# Redesigning a nanobody loop by loop against a sugar N-acetyltransferase

The target is dTDP-3-amino-3,6-dideoxy-alpha-D-galactopyranose 3-N-acetyltransferase, and the binder is a nanobody.

Target sequence: MNNIKKTAIIKDSKVGRRTKIWEFANVYGCDIGDDCNIGSYVEVQNDVKIGHRVTISSHAFICSLVTIEDDVFVGHGVTTINDIHPPSYKRTGSKDQWKKTLIKKGAVIGSNATIFPVTIGENAIVGAGAVVTKDVSDNCVVTGNPAKIVNRKST

Starting nanobody, numbered sequentially along the chain: QVQLVESGGGLVQAGGTLKLSCAASGSIDRILRMAWYRQAPGKQRELVASILFSDTPDYADSVKGRFTISKDNAENTLYLRMNSLKPEDTAVYYCKALVEIGDDLELYWGQGTQVTVSS

The two are predicted to dock like this:
């Protein structure tokens, strides 16, 4: 049994068991696994795949062609991008110009980060407010705009 | 602000059991991840086990079936129960936490606790 608030809009989507979808979320054309939390005012667009036990905090924007694997945490107001070169005359609804994003198992995406079409590795950490324009390796921490690897073993 | 304090390390014979604790204190809004790492002499620090925000445990292959990670959310305390200890498990064990403070993410490490497994 899932728990979807009355003000959320769910269309043409699979929503897993015990998944909670909070007020004013807009979710369409996508698959969402079990035991997820989809925060208020989140948009999840068509052709998104979300695994199990994922948290997507309020106001996040999950555009088409994003795959989020199990156990990922997405902070508040995170924005994903699938169109790197968006002149208005190219807005035809065709997906052939859009790029994919993969956020692997256990990654943490800090609040207000901007995620370009990249692969974010398993258990990687994206700092709050980071602008991620390149792939992030497993277990790496990145911060800043543009995001850069932070290598801190001590201190 | 935030402090991680490990305890429970020591000397134990091969095949023995130890339980490590890591207490987190300070101003913490949410703990997004807690983990145990270890560093043997002359080696790089390596992940042993983690608990994700989802409360899902994850283990390094070398410790699966022998170690159990758990968390007490009320006490902000992370545990590592280590069974069937081997000399290869000898290392300084470090607690690590990824915490949310306001809108920021911060990483904290403990000072480490020594585990020595004699043959």
């Amino acid at each position: 049994m899932n728990n979807i608030k009355k003000t959320a809009i769910i269309k043409d989507s699979k929503v897993g068991r015990r998944t909670k979808i909070w007020e004013f979320a807009n979710v369409y054309g996508c698959d969402i696994g079990d035991d997820c939390n989809i925060g208020s005012y989140v948009e999840v667009q068509n052709d998104v795949k979300i695994g199990h036990r994922v948290t997507i905090s309020s106001h996040a924007f999950i555009c088409s062609l994003v795959t989020i694997e199990d156990d990922v945490f997405v902070g508040h107001g995170v924005t994903t991008i699938n169109d790197i070169h968006p002149p208005s005359y190219k807005r035809t609804g065709s997906k052939d110009q859009w790029k994919k994003t993969l956020i692997k198992k256990g990654a943490v995406i800090g609040s207000n980060a901007t995620i370009f079409p990249v692969t974010i590795g398993e258990n990687a950490i994206v700092g709050a407010g980071a602008v991620v324009t390149k792939d992030v390796s497993d277990n790496c921490v990145v911060t800043g705009n543009p995001a850069k690897i932070v290598n801190r073993k001590s201190t | 602000q935030v402090q991680l304090v490990e305890s429970g390390g020591g000397l134990v014979q091969a095949g023995g059991t130890l339980k490590l604790s890591c207490a987190a204190s300070g101003s913490i809004d949410r703990i997004l991840r807690m983990a145990w790492y270890r560093q043997a002499p002359g080696k790089q620090r390596e992940l042993v086990a983690s608990i994700l925000f989802s409360d899902t445990p994850d283990y390094a292959d070398s410790v699966k079936g022998r170690f159990t990670i758990s968390k007490d959310n009320a006490e902000n305390t992370l545990y590592l129960r280590m069974n069937s200890l081997k000399p290869e498990d000898t290392a300084v064990y470090y607690c690590k936490a990824l915490v949310e403070i306001g809108d920021d993410l911060e990483l904290y490490w403990g000072q480490g606790t020594q585990v020595t497994v004699s043959s």

Every structure and every binding outcome below is computed, not measured, and any of them could be mistaken.

## 1. S to R at 54, D to N at 104, L to Y at 105

Do S to R at position 54, D to N at position 104 and L to Y at position 105 together bring about stronger binding than that of the current lead, the starting design?

Prediction: No, binding weakens by a large margin, and the lead is unchanged.

In the lead, S54 in CDR2 rests against the target's R53 and hydrogen-bonds to its D71. In CDR3, L105 sits on the target's G110, while D104 only grazes A128. With all three mutations, the model can't settle on a way for the binder to dock. One plausible contributor is R54, which brings a positive charge towards the target's own R53, but the three changes can't be separated here.

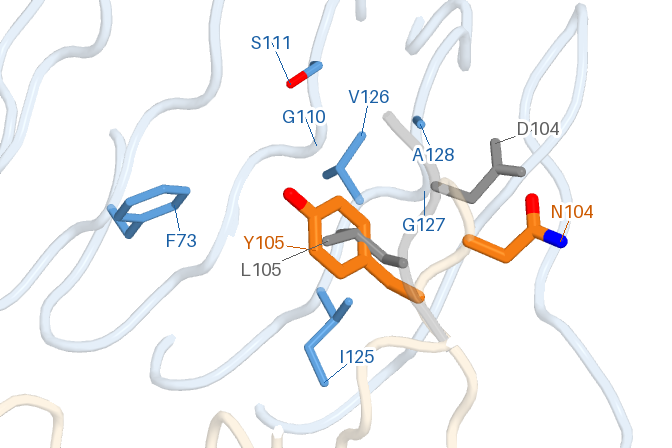
Close-up of L to Y at 105 and D to N at 104, with the old side chains in gray, the new ones in orange and target residues including G110, S111 and A128 in blue. Only one of the repeated predictions is pictured each time, with dashes for its possible hydrogen bonds; the discussion ignores those that don't recur across predictions.

## 2. R to L at 33

What happens to binding in the variant with R to L at position 33?

Prediction: It likely goes down, and steeply. The lead stays as it was.

R33 is in CDR1. Its side chain hydrogen-bonds to the target's backbone at G106 and N123, and it also lies against N123 and I125. Leucine can fill space but can't form those hydrogen bonds, which probably explains much of the loss. The variant has no dependable docked model, so there are no new contacts to compare.

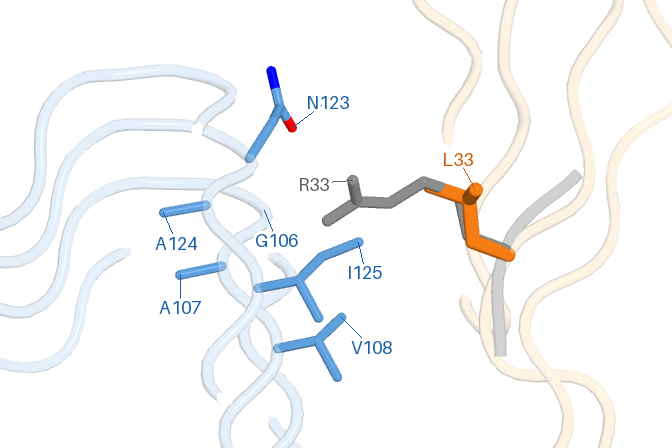
Close-up of R to L at 33, near the target's G106, N123 and I125.

## 3. T to A at 56

Does T to A at position 56 give this binder better affinity for the target than the current lead has?

Prediction: No, about equal affinity. The mutation isn't carried forward.

T56, in CDR2, hydrogen-bonds to the target's R53 and D71 and rests against D71. Alanine has no hydroxyl, so those hydrogen bonds go, leaving only a faint contact with D71. The predicted ranking hardly notices, which suggests that the threonine's polar contacts add little here.

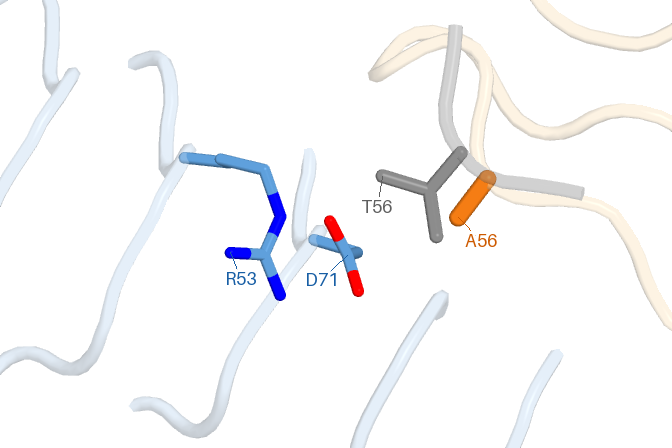
Close-up of T to A at 56, beside the target's R53 and D71.

## 4. V to I at 99

Does V to I at position 99 bring about stronger binding than that of the current lead?

Prediction: Yes, stronger binding results, and this candidate becomes the new lead.

Position 99 is in CDR3, but neither the old valine nor the new isoleucine keeps a steady contact with the target. Isoleucine is slightly larger and just as greasy, so it may fit better within the nanobody itself. The contacts don't show that, and the gain remains unexplained.

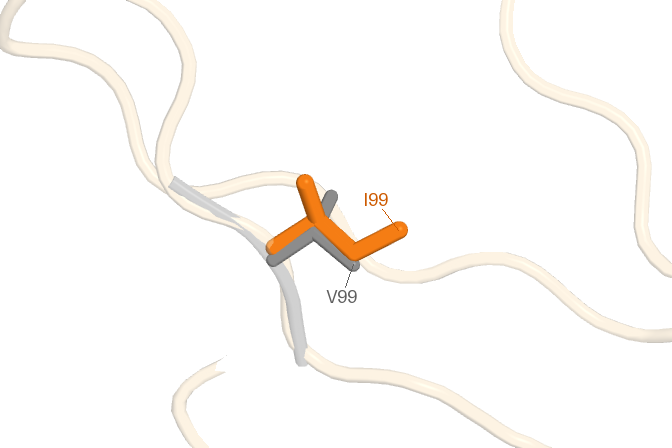
Close-up of V to I at 99, with no target residue near enough to be drawn.

## 5. S to K at 54

What happens to binding in the variant with S to K at position 54?

Prediction: It likely goes down, by a wide margin. The V99I lead stands.

This mutation tests position 54 alone. The small serine touches the target's R53 and hydrogen-bonds to D71. Lysine is long and positively charged, and no reliable docked arrangement emerges with it. Repulsion from R53 is a reasonable inference, and evidently the nearby acidic D71 isn't predicted to make up for it.

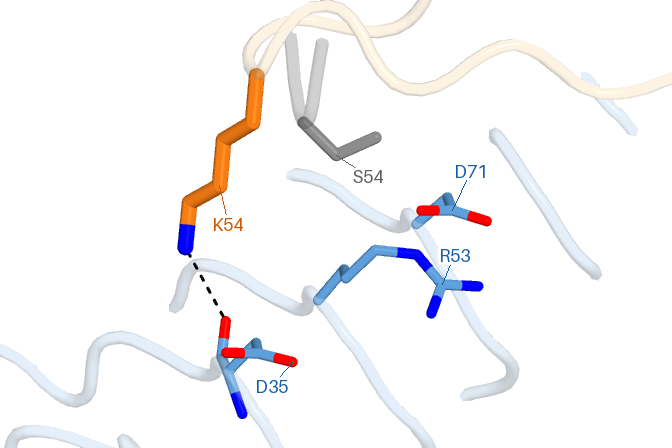
Close-up of S to K at 54, around the target's R53 and D71.

## 6. D to F at 103, L to F at 107

Do D to F at position 103 and L to F at position 107 together give this binder better affinity for the target than the current lead has?

Prediction: Yes, much better affinity. Both mutations are carried forward.

Both positions are in CDR3, and both begin with only glancing contacts: D103 near the target's S111, N112 and A128, and L107 near I125, V141 and T155. Afterwards F103 rests on S111, and F107 sits against I125 and S154. The binder's R30 also gains a hydrogen bond to the target's S57. The larger aromatic side chains probably cover more of the surface, though the pair came together and neither can take the credit alone.

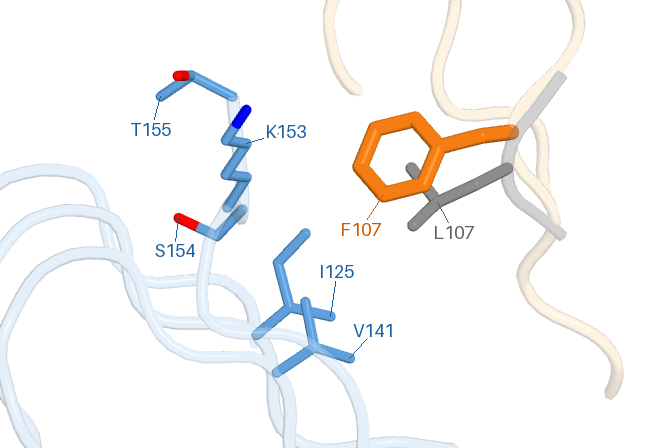
Close-up of L to F at 107, with the target's I125, S154 and T155 among the residues drawn.

## 7. L to F at 32

Does L to F at position 32 bring about stronger binding than that of the current lead?

Prediction: No, binding weakens sharply, and the lead doesn't change.

L32, in CDR1, lies against the target's F73. Phenylalanine keeps that contact, so the damage shows up elsewhere: the binder's R30 loses its hydrogen bond to the target's S57, and the binder's L98 no longer rests on V108. The bulkier ring may be crowding its neighbors.

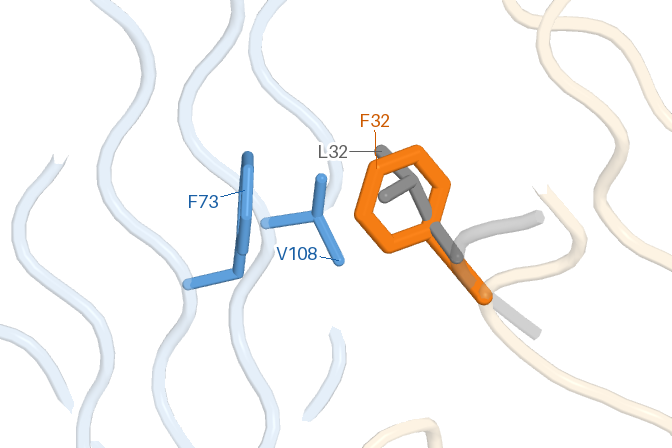
Close-up of L to F at 32, with the target's F73 and V108.

## 8. L to F at 98

What happens to binding in the variant with L to F at position 98?

Prediction: It likely goes down, again by a large amount. The lead holds.

L98, in CDR3, nestles against the target's V108 and I125, a greasy patch. Phenylalanine is greasy too, yet the binder no longer docks in a way the model trusts. Since polarity barely changes, size or shape is the likelier problem.

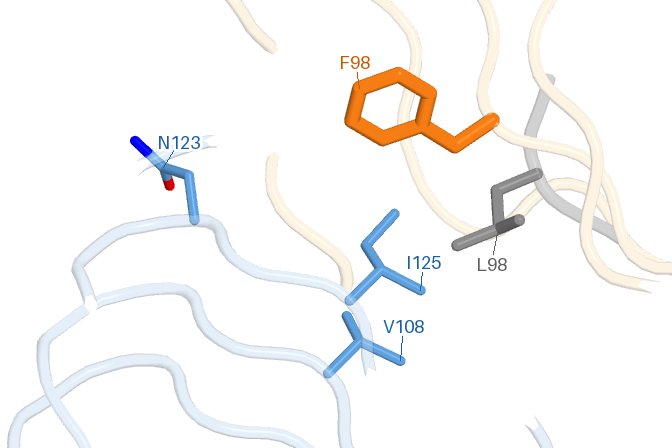
Close-up of L to F at 98, near the target's V108, N123 and I125.

## 9. T to V at 56

Does T to V at position 56 give this binder better affinity for the target than the current lead has?

Prediction: No, about equal affinity, so the threonine stays in the lead.

Valine is close to threonine in size but lacks the hydroxyl. The hydrogen bonds to the target's R53 and D71 vanish, and only light touches on both residues remain. As with alanine, the ranking hardly moves, which fits the idea that this hydroxyl matters little to the prediction.

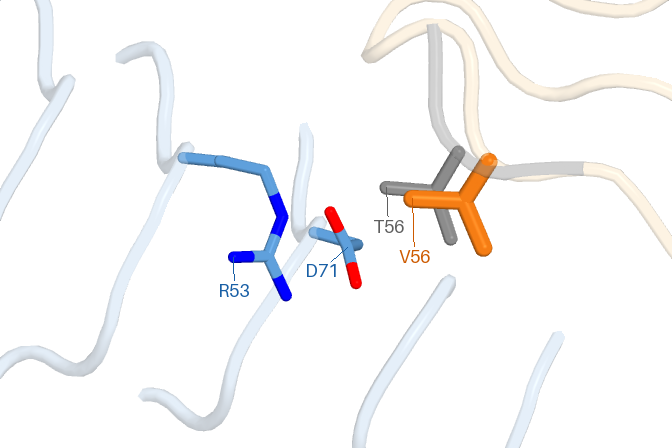
Close-up of T to V at 56, beside the target's R53 and D71.

## 10. L to I at 32

Does L to I at position 32 bring about stronger binding than that of the current lead?

Prediction: Yes, stronger binding results, and I32 joins the lead.

Isoleucine has the same size and greasiness as leucine but a different branching. It keeps the contact with the target's F73 and adds one with V108. Around it, the binder's F53 now also lies on the target's D71 and V72, and F103 reaches H76, while F107 loses its contact with S154. The altered shape probably suits this spot better.

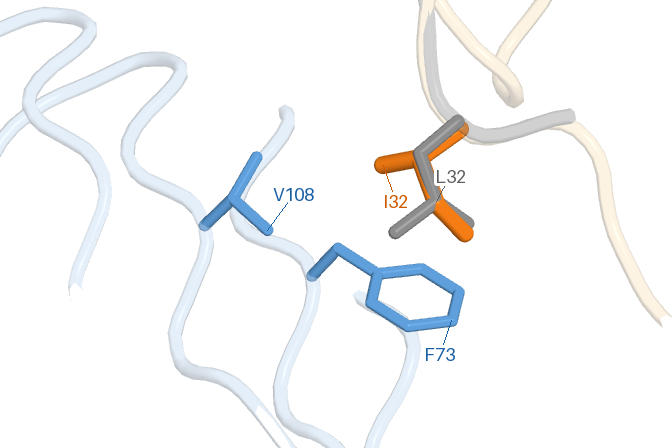
Close-up of L to I at 32, against the target's F73 and V108.

## 11. L to H at 52, S to R at 54

What happens to binding in the variant with L to H at position 52 and S to R at position 54?

Prediction: It likely goes down, far below the lead, which is retained.

Both residues are in CDR2. L52 rests on the target's D71, while S54 touches R53 and hydrogen-bonds to D71. The altered pair yields no trustworthy docking. R54 again puts positive charge near the target's R53, a likely burden, but H52's share can't be isolated.

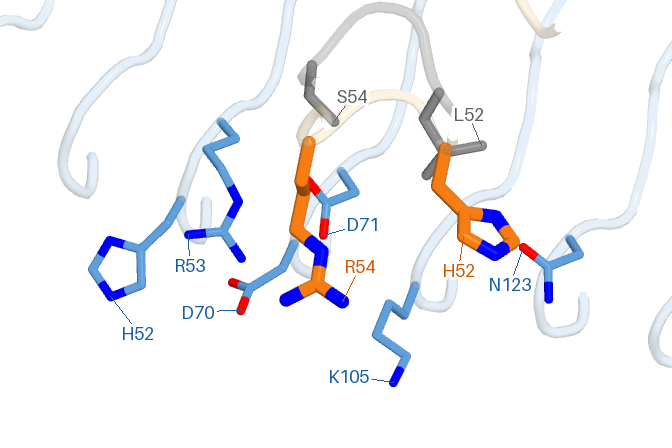
Close-up of S to R at 54 and L to H at 52, laid onto the earlier design's pose near the target's R53, D71 and K105.

## 12. D to K at 58

Does D to K at position 58 give this binder better affinity for the target than the current lead has?

Prediction: No, poorer affinity, though without a collapse. The mutation is dropped.

D58, in CDR2, formed a salt bridge with the target's K105 in the starting model but has no steady partner in the current lead. K58 gains a hydrogen bond to the target's N123, and the binder's S54 now rests on D71. Against that, the binder's F53 loses its contacts with D71 and V72. Placing a positive charge in the neighborhood of K105 may also count against it.

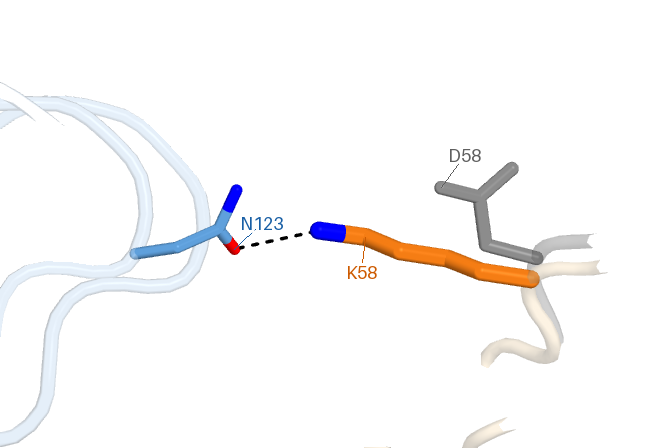
Close-up of D to K at 58, with the target's N123.

## 13. F to I at 53, E to K at 100

Do F to I at position 53 and E to K at position 100 together bring about stronger binding than that of the current lead?

Prediction: No, binding weakens drastically, and the lead remains.

F53, in CDR2, spreads over the target's T55, D71, V72 and F73. E100, in CDR3, hydrogen-bonds to S111. The double variant has no believable docked model. Isoleucine lacks the aromatic ring and lysine reverses a charge; either could be responsible.

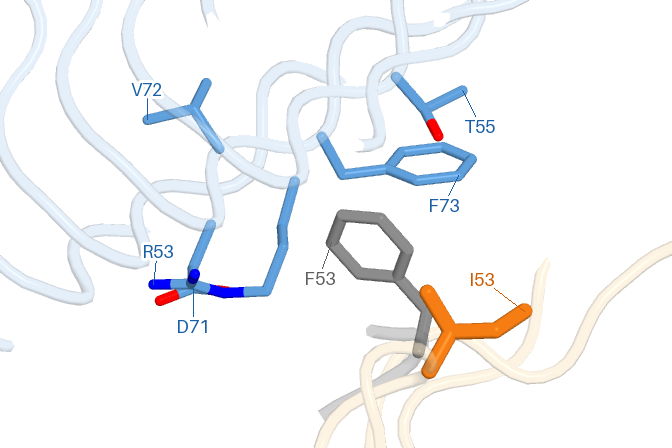
Close-up of F to I at 53, laid onto the earlier design's pose over the target's T55, D71, V72 and F73.

## 14. R to D at 30, F to L at 53, L to W at 98

What happens to binding in the variant with R to D at position 30, F to L at position 53 and L to W at position 98?

Prediction: It likely goes down, and heavily. Nothing is carried forward.

In the lead, the binder's R30 hydrogen-bonds to the target's S57 and H76 and lies against F73 and H76. F53 covers its four-residue patch, and L98 fits against V108 and I125. Changing all three leaves the docking unresolved. Losing contacts at several points is a fair explanation, but no single mutation can be blamed.

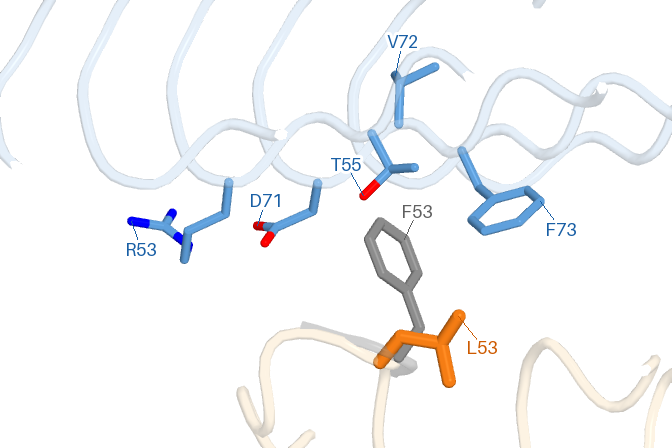
Close-up of F to L at 53, laid onto the earlier design's pose over the target's T55, D71, V72 and F73.

## 15. R to S at 33, F to L at 53, L to I at 98

Do R to S at position 33, F to L at position 53 and L to I at position 98 together give this binder better affinity for the target than the current lead has?

Prediction: No, far poorer affinity, and the lead is kept.

Serine is too short to replace the arginine that reaches the target's backbone at G106 and N123. That probably hurts, given how badly leucine fared at position 33 on its own. The other two changes are milder, and their effects are hidden within the trio. Once more, no firm docking emerges.

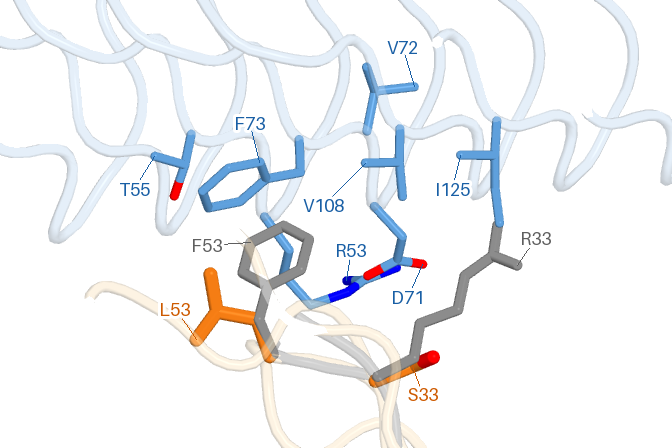
Close-up of F to L at 53 and R to S at 33, laid onto the earlier design's pose near the target's T55, F73, V108 and I125.

## 16. F to Y at 53, L to E at 98, E to A at 100

Do F to Y at position 53, L to E at position 98 and E to A at position 100 together bring about stronger binding than that of the current lead?

Prediction: No, binding weakens greatly, so the lead survives.

Here the binder shifts on the target. Y53 now rests on R53, E98 just brushes K153, and A100 has only slight contact with T55 and F73. The binder's R30 loses its hydrogen bonds to S57 and H76 and its contact with F73, while L52 picks up K105 and G106. A charged glutamate is a poor match for the greasy V108 and I125 patch that L98 occupied, which may contribute to the shift.

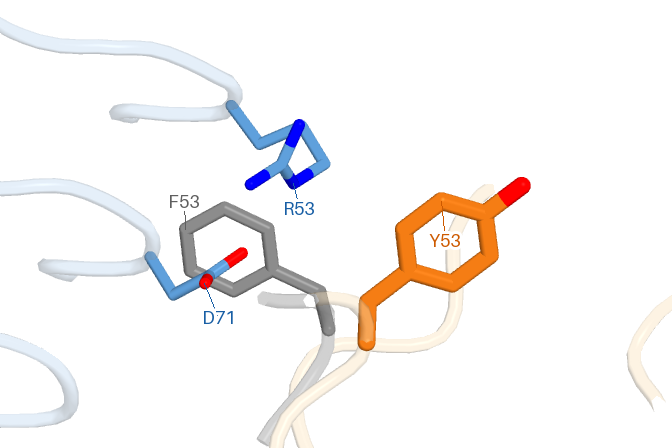
Close-up of F to Y at 53, with the old binder laid onto the new pose near the target's R53 and D71.

## 17. M to Q at 34, P to T at 57, I to V at 101

What happens to binding in the variant with M to Q at position 34, P to T at position 57 and I to V at position 101?

Prediction: It likely goes up, and all three mutations enter the new lead.

These residues are in CDR1, CDR2 and CDR3 respectively, and none has a steady target contact before or after. The only listed change is a loss: the binder's F103 no longer rests on the target's H76. The contacts therefore don't explain the improvement, and the three mutations can't be ranked against one another.

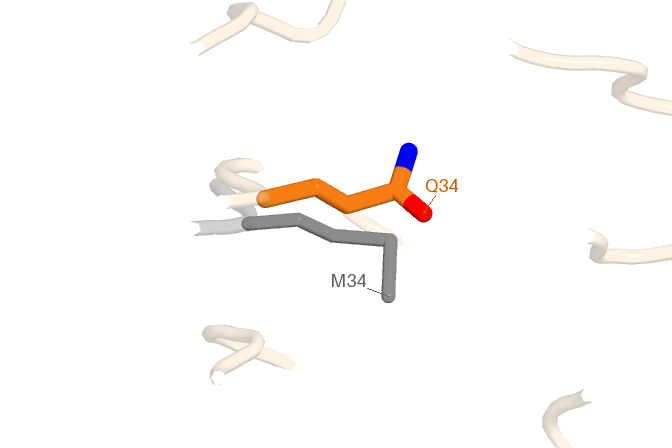
Close-up of M to Q at 34, with no target residue near enough to be drawn.

## 18. F to R at 53, L to W at 98, F to L at 107

Do F to R at position 53, L to W at position 98 and F to L at position 107 together give this binder better affinity for the target than the current lead has?

Prediction: No, much poorer affinity, and the lead stays in place.

The binder docks in a different pose. Its R53 forms a salt bridge with the target's D71 but also sits close to the target's R53, a clash of like charges. W98 only skims I125 and T155, and L107 has no steady contact where F107 had touched I125 and S154. Lost greasy contact is a likely factor, shared among the mutations.

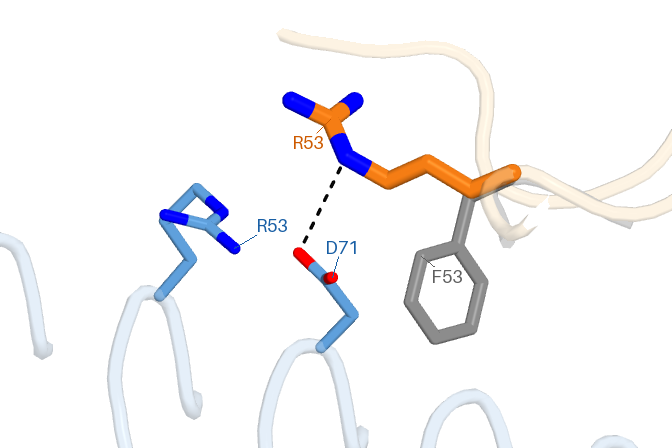
Close-up of F to R at 53, with the old binder laid onto the new pose near the target's R53 and D71.

## The overall best

The best design is candidate 17, predicted to bind far better than the starting nanobody. It carries L to I at 32, M to Q at 34, P to T at 57, V to I at 99, I to V at 101, D to F at 103 and L to F at 107.

Final nanobody sequence: QVQLVESGGGLVQAGGTLKLSCAASGSIDRIIRQAWYRQAPGKQRELVASILFSDTTDYADSVKGRFTISKDNAENTLYLRMNSLKPEDTAVYYCKALIEVGFDLEFYWGQGTQVTVSS

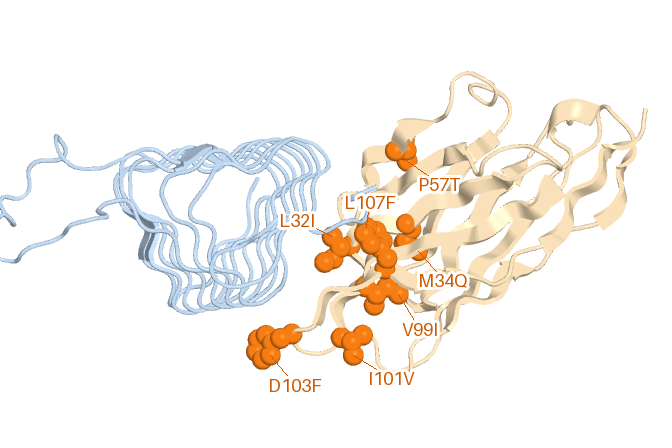
The whole final complex, with the target in pale blue, the binder in pale orange and the side chains that differ from the start as orange spheres.

## What this target wants from a binder

The predictions favor an arginine at binder position 33, where it can hydrogen-bond to the target's backbone. Leucine alone is predicted to be very damaging, and serine fails as part of a trio.

They favor compact, greasy side chains at 32 and 98. At 32, isoleucine beats leucine, while phenylalanine does badly. At 98, leucine is the safe choice: phenylalanine fails alone, and tryptophan, isoleucine and glutamate appear only in failing combinations.

Position 54 calls for something small and uncharged beside the target's R53. Lysine fails alone, and arginine fails in both combinations that include it.

Phenylalanine at 53 looks valuable for its broad contact, but its replacements were never tested alone, so that lesson is tentative. The same caution applies to the aromatic pair at 103 and 107, which brought a large predicted gain together, and to R30 and E100, whose polar contacts look useful.

Position 56 is forgiving, since alanine and valine both match threonine. At 58, avoid lysine. Finally, positions 34, 57, 99 and 101 show that residues without steady target contacts can still matter to the prediction, even when the contacts can't say why.